# A minibinder against an Acetobacteraceae outer membrane protein

The starting design is a 73-residue minibinder that lays a strand alongside a strand of its target and rests three helices on the neighbouring surface. The target is an outer membrane protein from Acetobacteraceae, possibly just one domain of it. All structures and outcomes here are computed predictions, not experimental measurements.

Target sequence: MENRTYLVFFDWDKSTLTDRARAIVAVAAQASTNTQTTRIEVNGYTDNSASHPGPQGEHYNQELSLRRAQTIKAELVRDGVPGPAIDIHGFGDANPLVPTGPNTREAQNRRVEIILH

Starting binder sequence: MSEMVFKSKKQFEEHIKAYIKLKEKLGISPEEIDKSSGELFDLLIKEAYEIVRKKNPSSFKPGEPPIIVIEED

Predicted starting complex, target first:
């Protein structure tokens, strides 16, 4: 079964949804009802610029990424997706889409991946 | 709302390469992107998509915010 992944982007150091983000989440929610989707994975990420160096900075990024994923889950539920179908994860600044040097803002890395299974 | 659909992770990587090249060519800093309230980011995403689309044609959906969709096994 083919997975579909929707990308939702965030402003620097924010976990709140822009109008654009809400629109994309609505599209993903509708797609989940229009297909044979049985599980939705919501994976949050940061760029590497919002944290301080060291373990406290890694924890900050993980917390921010998880908050982004939680915000997306809440919006999916508001749009009619059953909460039990949605698993969330926060990965901090792991798995960047755009490789960068350290302490670098990158809008494409500040994202949530919504994966319809 | 229109979707910018990539049929594989490899095709999406071409989009990422185009996005990186475009920022470099235009001399656009990450700070400029963040200050633009999303407009510059959207422009870069759409322009990078057009580069990939010319190589791998797909449907046209001008004038709307980009929705990136990646399909994979």
């Amino acid at each position: 079964m083919e997975n579909r992944t929707y990308l939702v982007f965030f402003d620097w150091d924010k976990s709140t949804l822009t109008d654009r983000a809400r629109a994309i989440v609505a599209v993903a929610a509708q797609a989940s009802t229009n297909t044979q989707t049985t599980r939705i994975e919501v994976n949050g990420y940061t760029d590497n610029s919002a944290s301080h160096p060291g373990p406290q900075g890694e924890h900050y990024n993980q917390e921010l990424s998880l908050r982004r994923a939680q915000t997306i889950k809440a919006e999916l539920v508001r749009d009619g997706v059953p909460g039990p179908a949605i698993d969330i994860h926060g990965f901090g600044d792991a798995n960047p889409l755009v490789p960068t040097g350290p302490n670098t803002r990158e809008a494409q890395n500040r994202r949530v991946e919504i994966i319809l299974h | 709302m229109s979707e910018m659909v990539f049929k594989s992770k490899k095709q999406f990587e071409e989009h990422i390469k185009a996005y990186i090249k475009l920022k470099e060519k235009l001399g656009i800093s990450p700070e400029e992107i963040d200050k633009s309230s999303g407009e510059l980011f959207d422009l870069l995403i759409k322009e990078a998509y057009e580069i990939v689309r010319k190589k791998n044609p797909s449907s046209f959906k001008p004038g709307e915010p980009p929705i990136i969709v990646i399909e994979e096994d």

The binder's pairing strand makes backbone hydrogen bonds from Ile68, Ile70 and Glu72 to the target's Leu7, Thr5 and Asn3. Its first helix covers a target loop at Leu97 and Val98 and reaches Glu106. The second helix offers Asp34 to the target's Arg105 and Arg110, and the third lies over the target's Phe9, Arg20, Ala107 and Gln108.

Each step changes the best design so far and is compared with it. Changes are always to the binder, and the residues they touch belong to the target.

## The pairing strand and the third helix

Step 1 changes isoleucine 70 to tyrosine and glutamate 71 to aspartate. Ile70 has a backbone hydrogen bond to Thr5, while Glu71 forms a salt bridge with Arg4 and lies near the like-charged Glu2. The predicted effect is strongly negative. Both bonds survive, Tyr70 leans on Thr5 and Asp71 touches Glu2, but the binder's Ile67 leaves Val27. A bulky ring or closer contact between acids could be responsible, and the step cannot separate them.

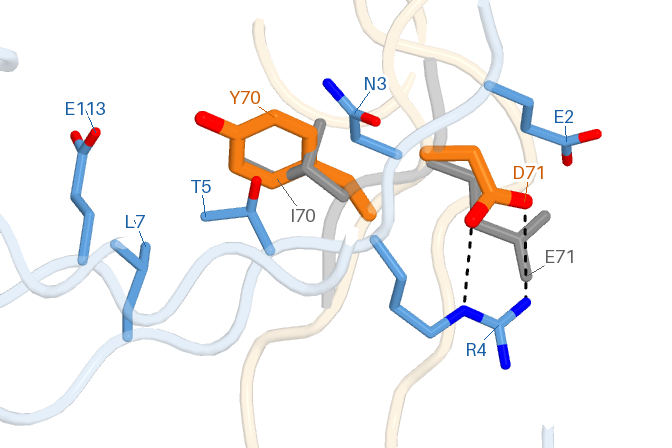
Isoleucine 70 to tyrosine and glutamate 71 to aspartate, with old side chains in gray, new ones in orange and target residues, including Glu2, Arg4 and Thr5, in blue. Only one of the repeated predictions is pictured each time, with dashes for its possible hydrogen bonds; the text goes by what most predictions agree on, which may be fewer bonds.

Step 2 changes phenylalanine 41 to leucine, replacing a ring that rests against Phe9, Ala107 and Gln108. The modelled interaction gets stronger, and this becomes the best design so far. Leu41 touches only Ala107. Elsewhere in the binder, the backbone of Pro66 gains a hydrogen bond to Arg20, Glu71 settles against Arg4, and Ile16 lets go of Leu97. A smaller nonpolar side chain may let the helix seat more comfortably.

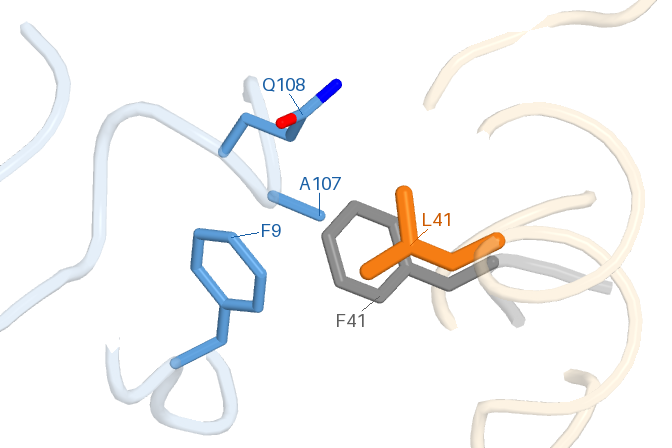
Phenylalanine 41 to leucine, beside the target's Phe9, Ala107 and Gln108.

Step 3 combines isoleucine 67 to leucine with isoleucine 70 to threonine. Ile67 sits against Tyr6, Ile24 and Val27, and Ile70 pairs with Thr5. The variant scores far below the best design so far. Leu67 now touches Leu7 and bonds to its backbone, while Thr70 leaves Thr5 for Glu2. This suggests that the strand has slipped out of register, though either change could be the cause.

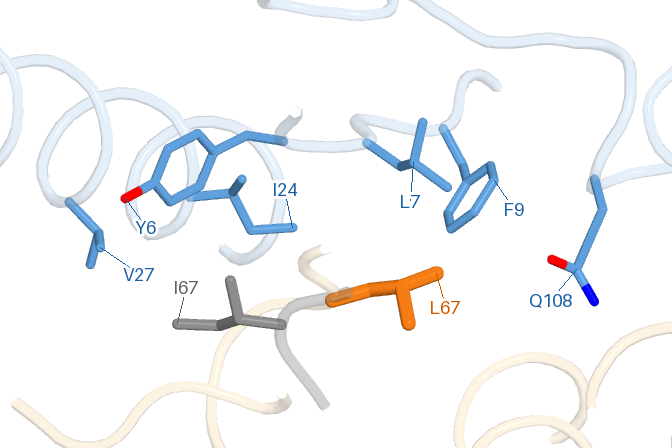
Isoleucine 67 to leucine, with the target's Tyr6, Leu7, Ile24 and Val27.

Step 4 changes glutamate 71 to serine, at a position that lies against Arg4 and forms a salt bridge with it. The predicted effect is negative. Ser71 makes a hydrogen bond to Glu2 instead, and the binder's Pro66 loses its bond to Arg20. A short, neutral side chain is probably a poor substitute for the charge pair.

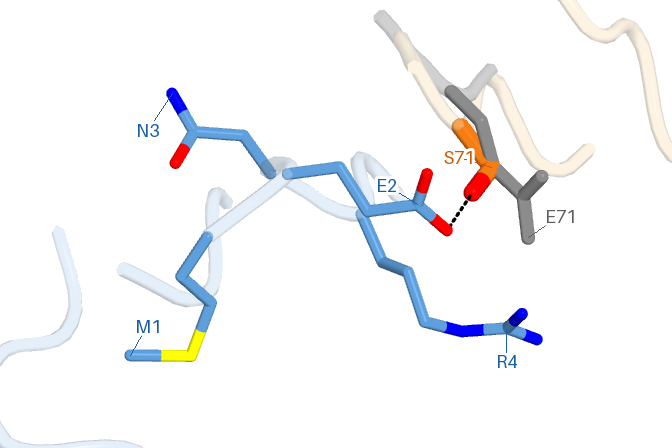
Glutamate 71 to serine, near the target's Glu2, Asn3 and Arg4.

## The binder's long loop and first helix

In step 5 the change is serine 59 to lysine, at a loop position with no lasting target contact. The modelled interaction is essentially unchanged, and serine stays. Lys59 also finds no partner. The bond from the binder's Pro66 to Arg20 disappears here too, which suggests that it matters little.

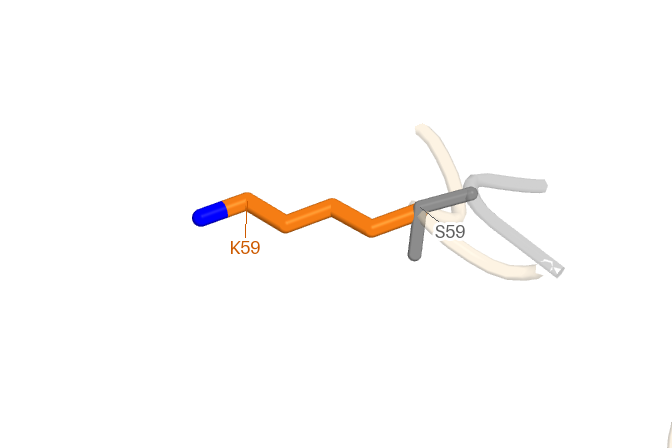
Serine 59 to lysine, with no target residue close enough to be drawn.

Step 6 changes isoleucine 16 to valine, where the first helix meets Val98. It scores level with the best design so far and is not carried forward. Val16 still reaches Val98, so the extra carbon of isoleucine appears dispensable.

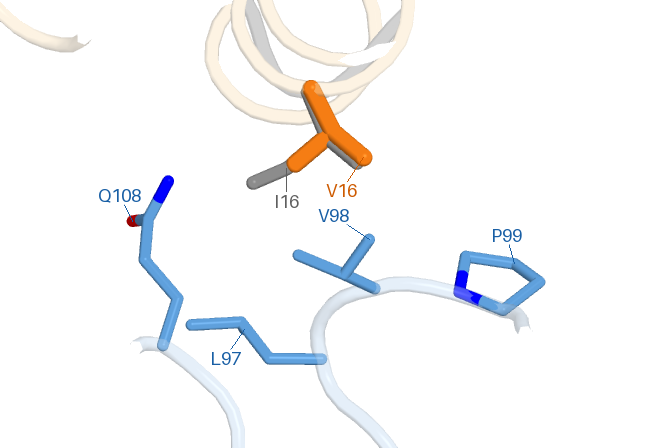
Isoleucine 16 to valine, facing the target's Leu97, Val98 and Pro99.

Step 7 makes two changes, proline 65 to isoleucine and isoleucine 67 to valine. Pro65 touches Arg20, and Ile67 covers Tyr6, Ile24 and Val27. The predicted effect is neutral, and neither change is kept. Ile65 stays on Arg20, and Val67 holds Tyr6 and Ile24 but falls short of Val27. New contacts from the binder's Met1 to Ile24 and Leu41 to Phe9 may compensate.

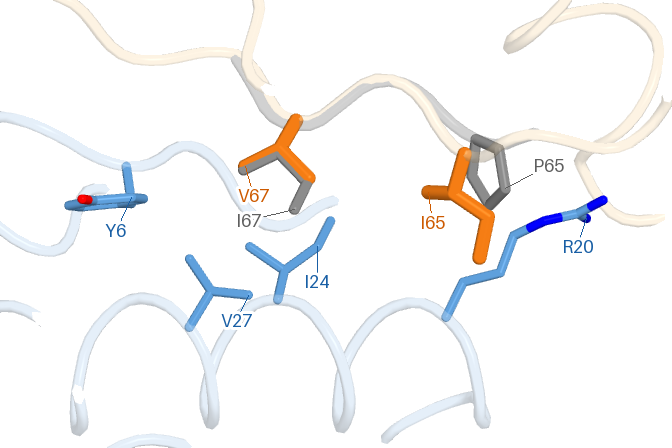
Proline 65 to isoleucine and isoleucine 67 to valine, by the target's Tyr6, Arg20, Ile24 and Val27.

## Around the target's Phe9 and Gln108

Step 8 changes isoleucine 68 to tyrosine. Ile68 bonds to the backbone of Leu7 and nestles against Leu7 and Phe9. The modelled interaction gets weaker. Tyr68 keeps the side-chain contacts and adds a hydrogen bond to Gln108, but the backbone bond is lost, as are the binder's Phe12 contact with Leu7 and Glu3 bond to Tyr6. The ring probably wedges the strands apart.

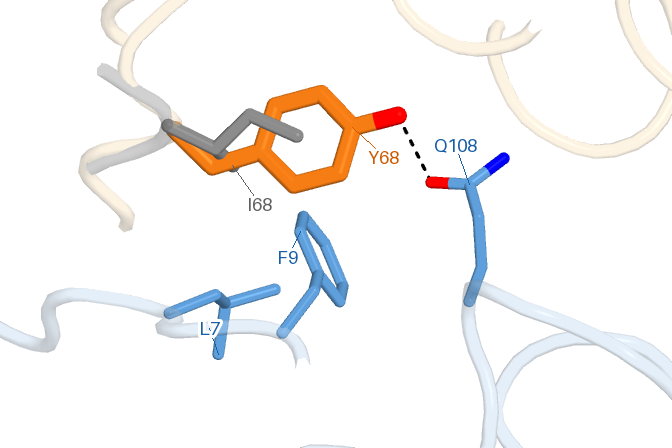
Isoleucine 68 to tyrosine, among the target's Leu7, Phe9 and Gln108.

Step 9 pairs proline 30 to glutamate with aspartate 42 to methionine. Pro30 rests on Arg105, and Asp42 forms a salt bridge with Arg20. Together they score far below the best design so far. Glu30 keeps Arg105 and bonds to the backbone of Ala107, but sits against the acidic Glu106. Met42 touches Arg20 with no charge to offer it. Repulsion, the missing salt bridge or both could explain the drop.

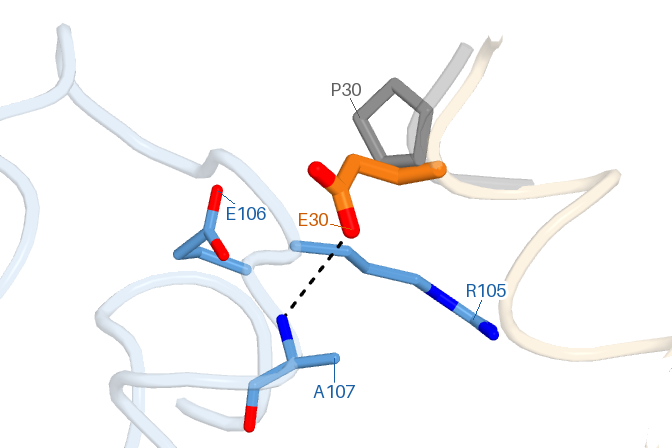
Proline 30 to glutamate, next to the target's Arg105, Glu106 and Ala107.

Step 10 changes leucine 41 to tyrosine, where the leucine contacts Ala107. The predicted effect is negative and large. Tyr41 spreads over Phe9, Ala107 and Gln108 and donates or accepts a hydrogen bond at Gln108, while the neighbouring binder residue Asp42 loses its salt bridge with Arg20. Leucine has now scored above both aromatic residues, so a ring may be too bulky here despite its wider reach.

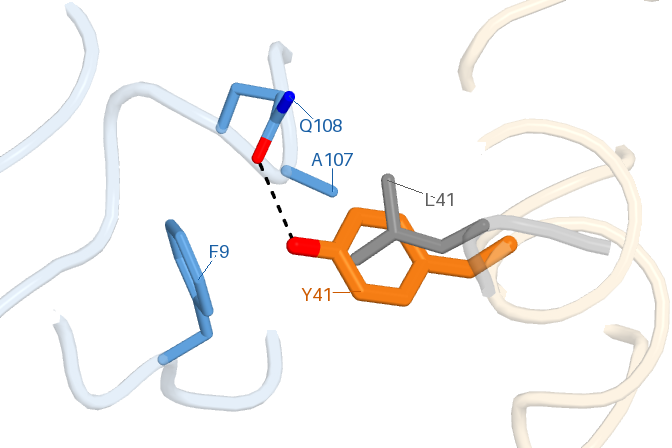
Leucine 41 to tyrosine, with the target's Phe9, Ala107 and Gln108.

Step 11 changes isoleucine 45 to methionine and valine 69 to threonine. Ile45 touches Gln108, and Val69 lies against Arg4 and Tyr6. The modelled interaction gets much weaker. Met45 extends to Phe9 as well, whereas Thr69 keeps only Arg4. A hydroxyl may suit the surface of Tyr6 less than a methyl group does, but the methionine could also contribute.

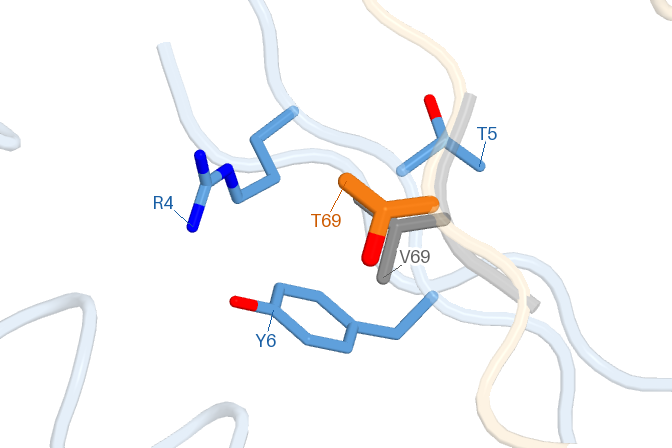
Valine 69 to threonine, opposite the target's Arg4, Thr5 and Tyr6.

Step 12 takes tyrosine 19 to leucine and isoleucine 68 to alanine. Tyr19 contacts Val98, Glu106 and Gln108, with a hydrogen bond to Glu106, and Ile68 sits on Leu7 and Phe9. This pair scores far below the best design so far. The prediction settles on no reliable placement of the binder, so new contacts cannot be described. Shrinking both side chains plausibly removes too much of the interface.

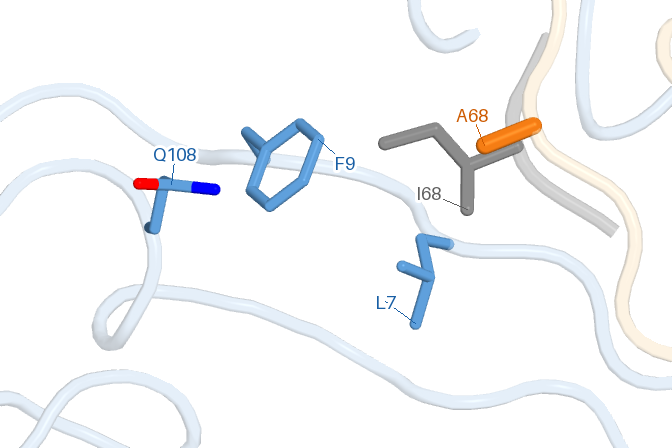
Isoleucine 68 to alanine, shown with the target's Leu7, Phe9 and Gln108.

## The first and third helices

Step 13 changes leucine 26 to tyrosine and lysine 46 to methionine, neither of which holds a consistent contact with the target. The predicted effect is positive, and both changes join Leu41 in the best design so far. The new side chains also stay clear of the target, and the only gain is a contact from the binder's Met1 to Ile24. The contacts do not explain this result, and neither change can be credited alone.

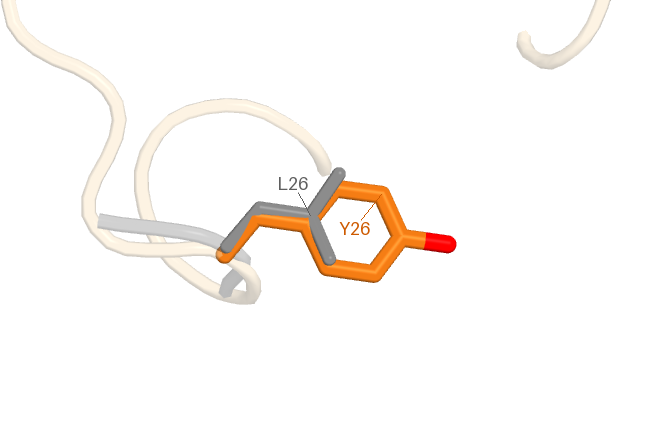
Leucine 26 to tyrosine, with no target residue near enough to appear.

Step 14 changes lysine 23 to arginine, in a salt bridge with Glu106. The modelled interaction becomes far weaker. Arg23 preserves the bridge, but the binder's nearby Tyr19 no longer lies snugly against Glu106 and Gln108. The broader guanidinium group may crowd the tyrosine out of place.

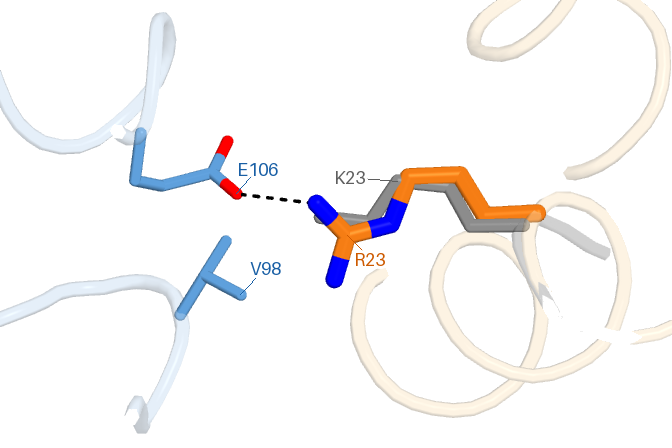
Lysine 23 to arginine, near the target's Val98 and Glu106.

## The target's Arg20 and the strand edge

Step 15 combines aspartate 42 to arginine with isoleucine 68 to tyrosine. Asp42 pairs with Arg20, and Ile68 holds Leu7 and Phe9. The predicted effect is strongly negative. Arg42 puts a positive charge beside Arg20, and Tyr68 again trades the backbone bond to Leu7 for a bond to Gln108. The tyrosine alone cost less in an earlier design, so the charge reversal probably adds to the loss.

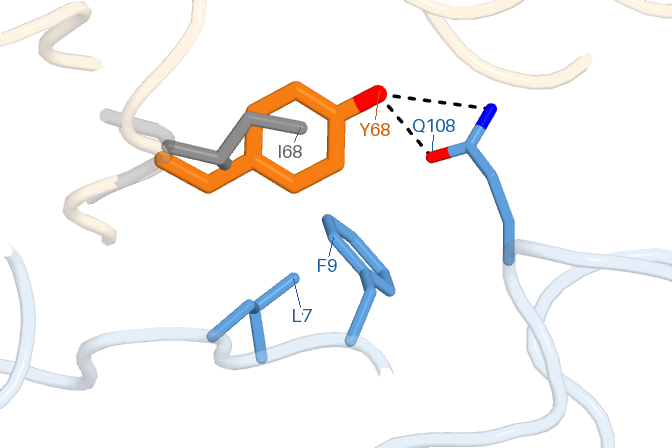
Isoleucine 68 to tyrosine, alongside the target's Leu7, Phe9 and Gln108.

Step 16 changes isoleucine 70 to leucine, at the backbone bond to Thr5. The variant scores far below the best design so far. That bond remains, and the only contact lost is between the binder's Phe12 and Leu7, which hardly accounts for so large a drop. Isoleucine may support the strand by being both nonpolar and branched next to the backbone, a combination that leucine, tyrosine and threonine all lack.

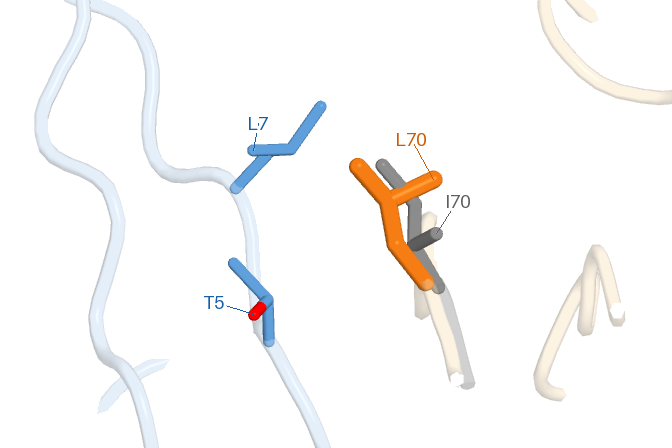
Isoleucine 70 to leucine, beside the target's Thr5 and Leu7.

## The whole interface

The best design overall comes from step 13 and carries phenylalanine 41 to leucine, leucine 26 to tyrosine and lysine 46 to methionine. It scores far above the starting design, and its interface is predicted with confidence. In this model, Leu41 reaches Phe9 and Gln108 as well as Ala107.

Final binder sequence: MSEMVFKSKKQFEEHIKAYIKLKEKYGISPEEIDKSSGELLDLLIMEAYEIVRKKNPSSFKPGEPPIIVIEED

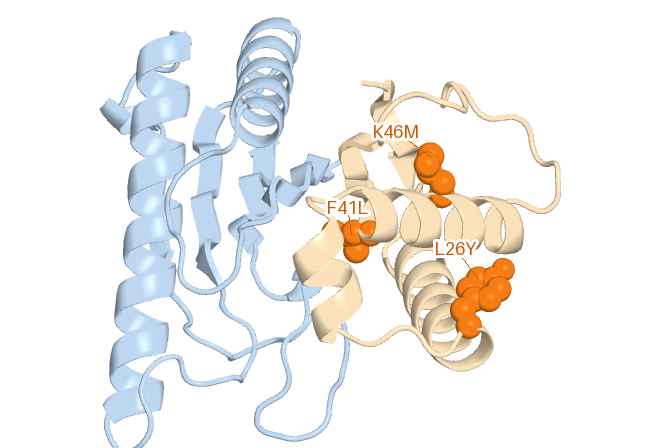
The final complex, with the target in pale blue, the binder in pale orange and side chains that differ from the start as orange spheres.

## What the target wants

The predictions favor a binder strand paired in register with the target's Asn3, Thr5 and Leu7. Its side chains are best kept nonpolar and beta-branched: isoleucine at 68 and 70, valine at 69, and isoleucine or perhaps valine at 67. Glutamate at 71 suits the target's Arg4.

On the helices, they favor leucine at 41 beside the target's Ala107, and isoleucine or valine at 16 against its Val98. The best design keeps Tyr19 and Lys23 at the target's Glu106, and Asp42 at its Arg20. It also keeps Asp34 facing the target's Arg105 and Arg110, though that position is untested. Tyr26 and Met46 are favored as a pair, for reasons that remain unclear.

The predictions argue against rings at binder positions 41 and 68, leucine at 70, arginine at 23 and serine at 71. Like charges beside the target's Arg20 or Glu106 also look unfavorable, although they appear only in paired changes. An added side-chain hydrogen bond seems a poor trade when it displaces strand pairing or a salt bridge.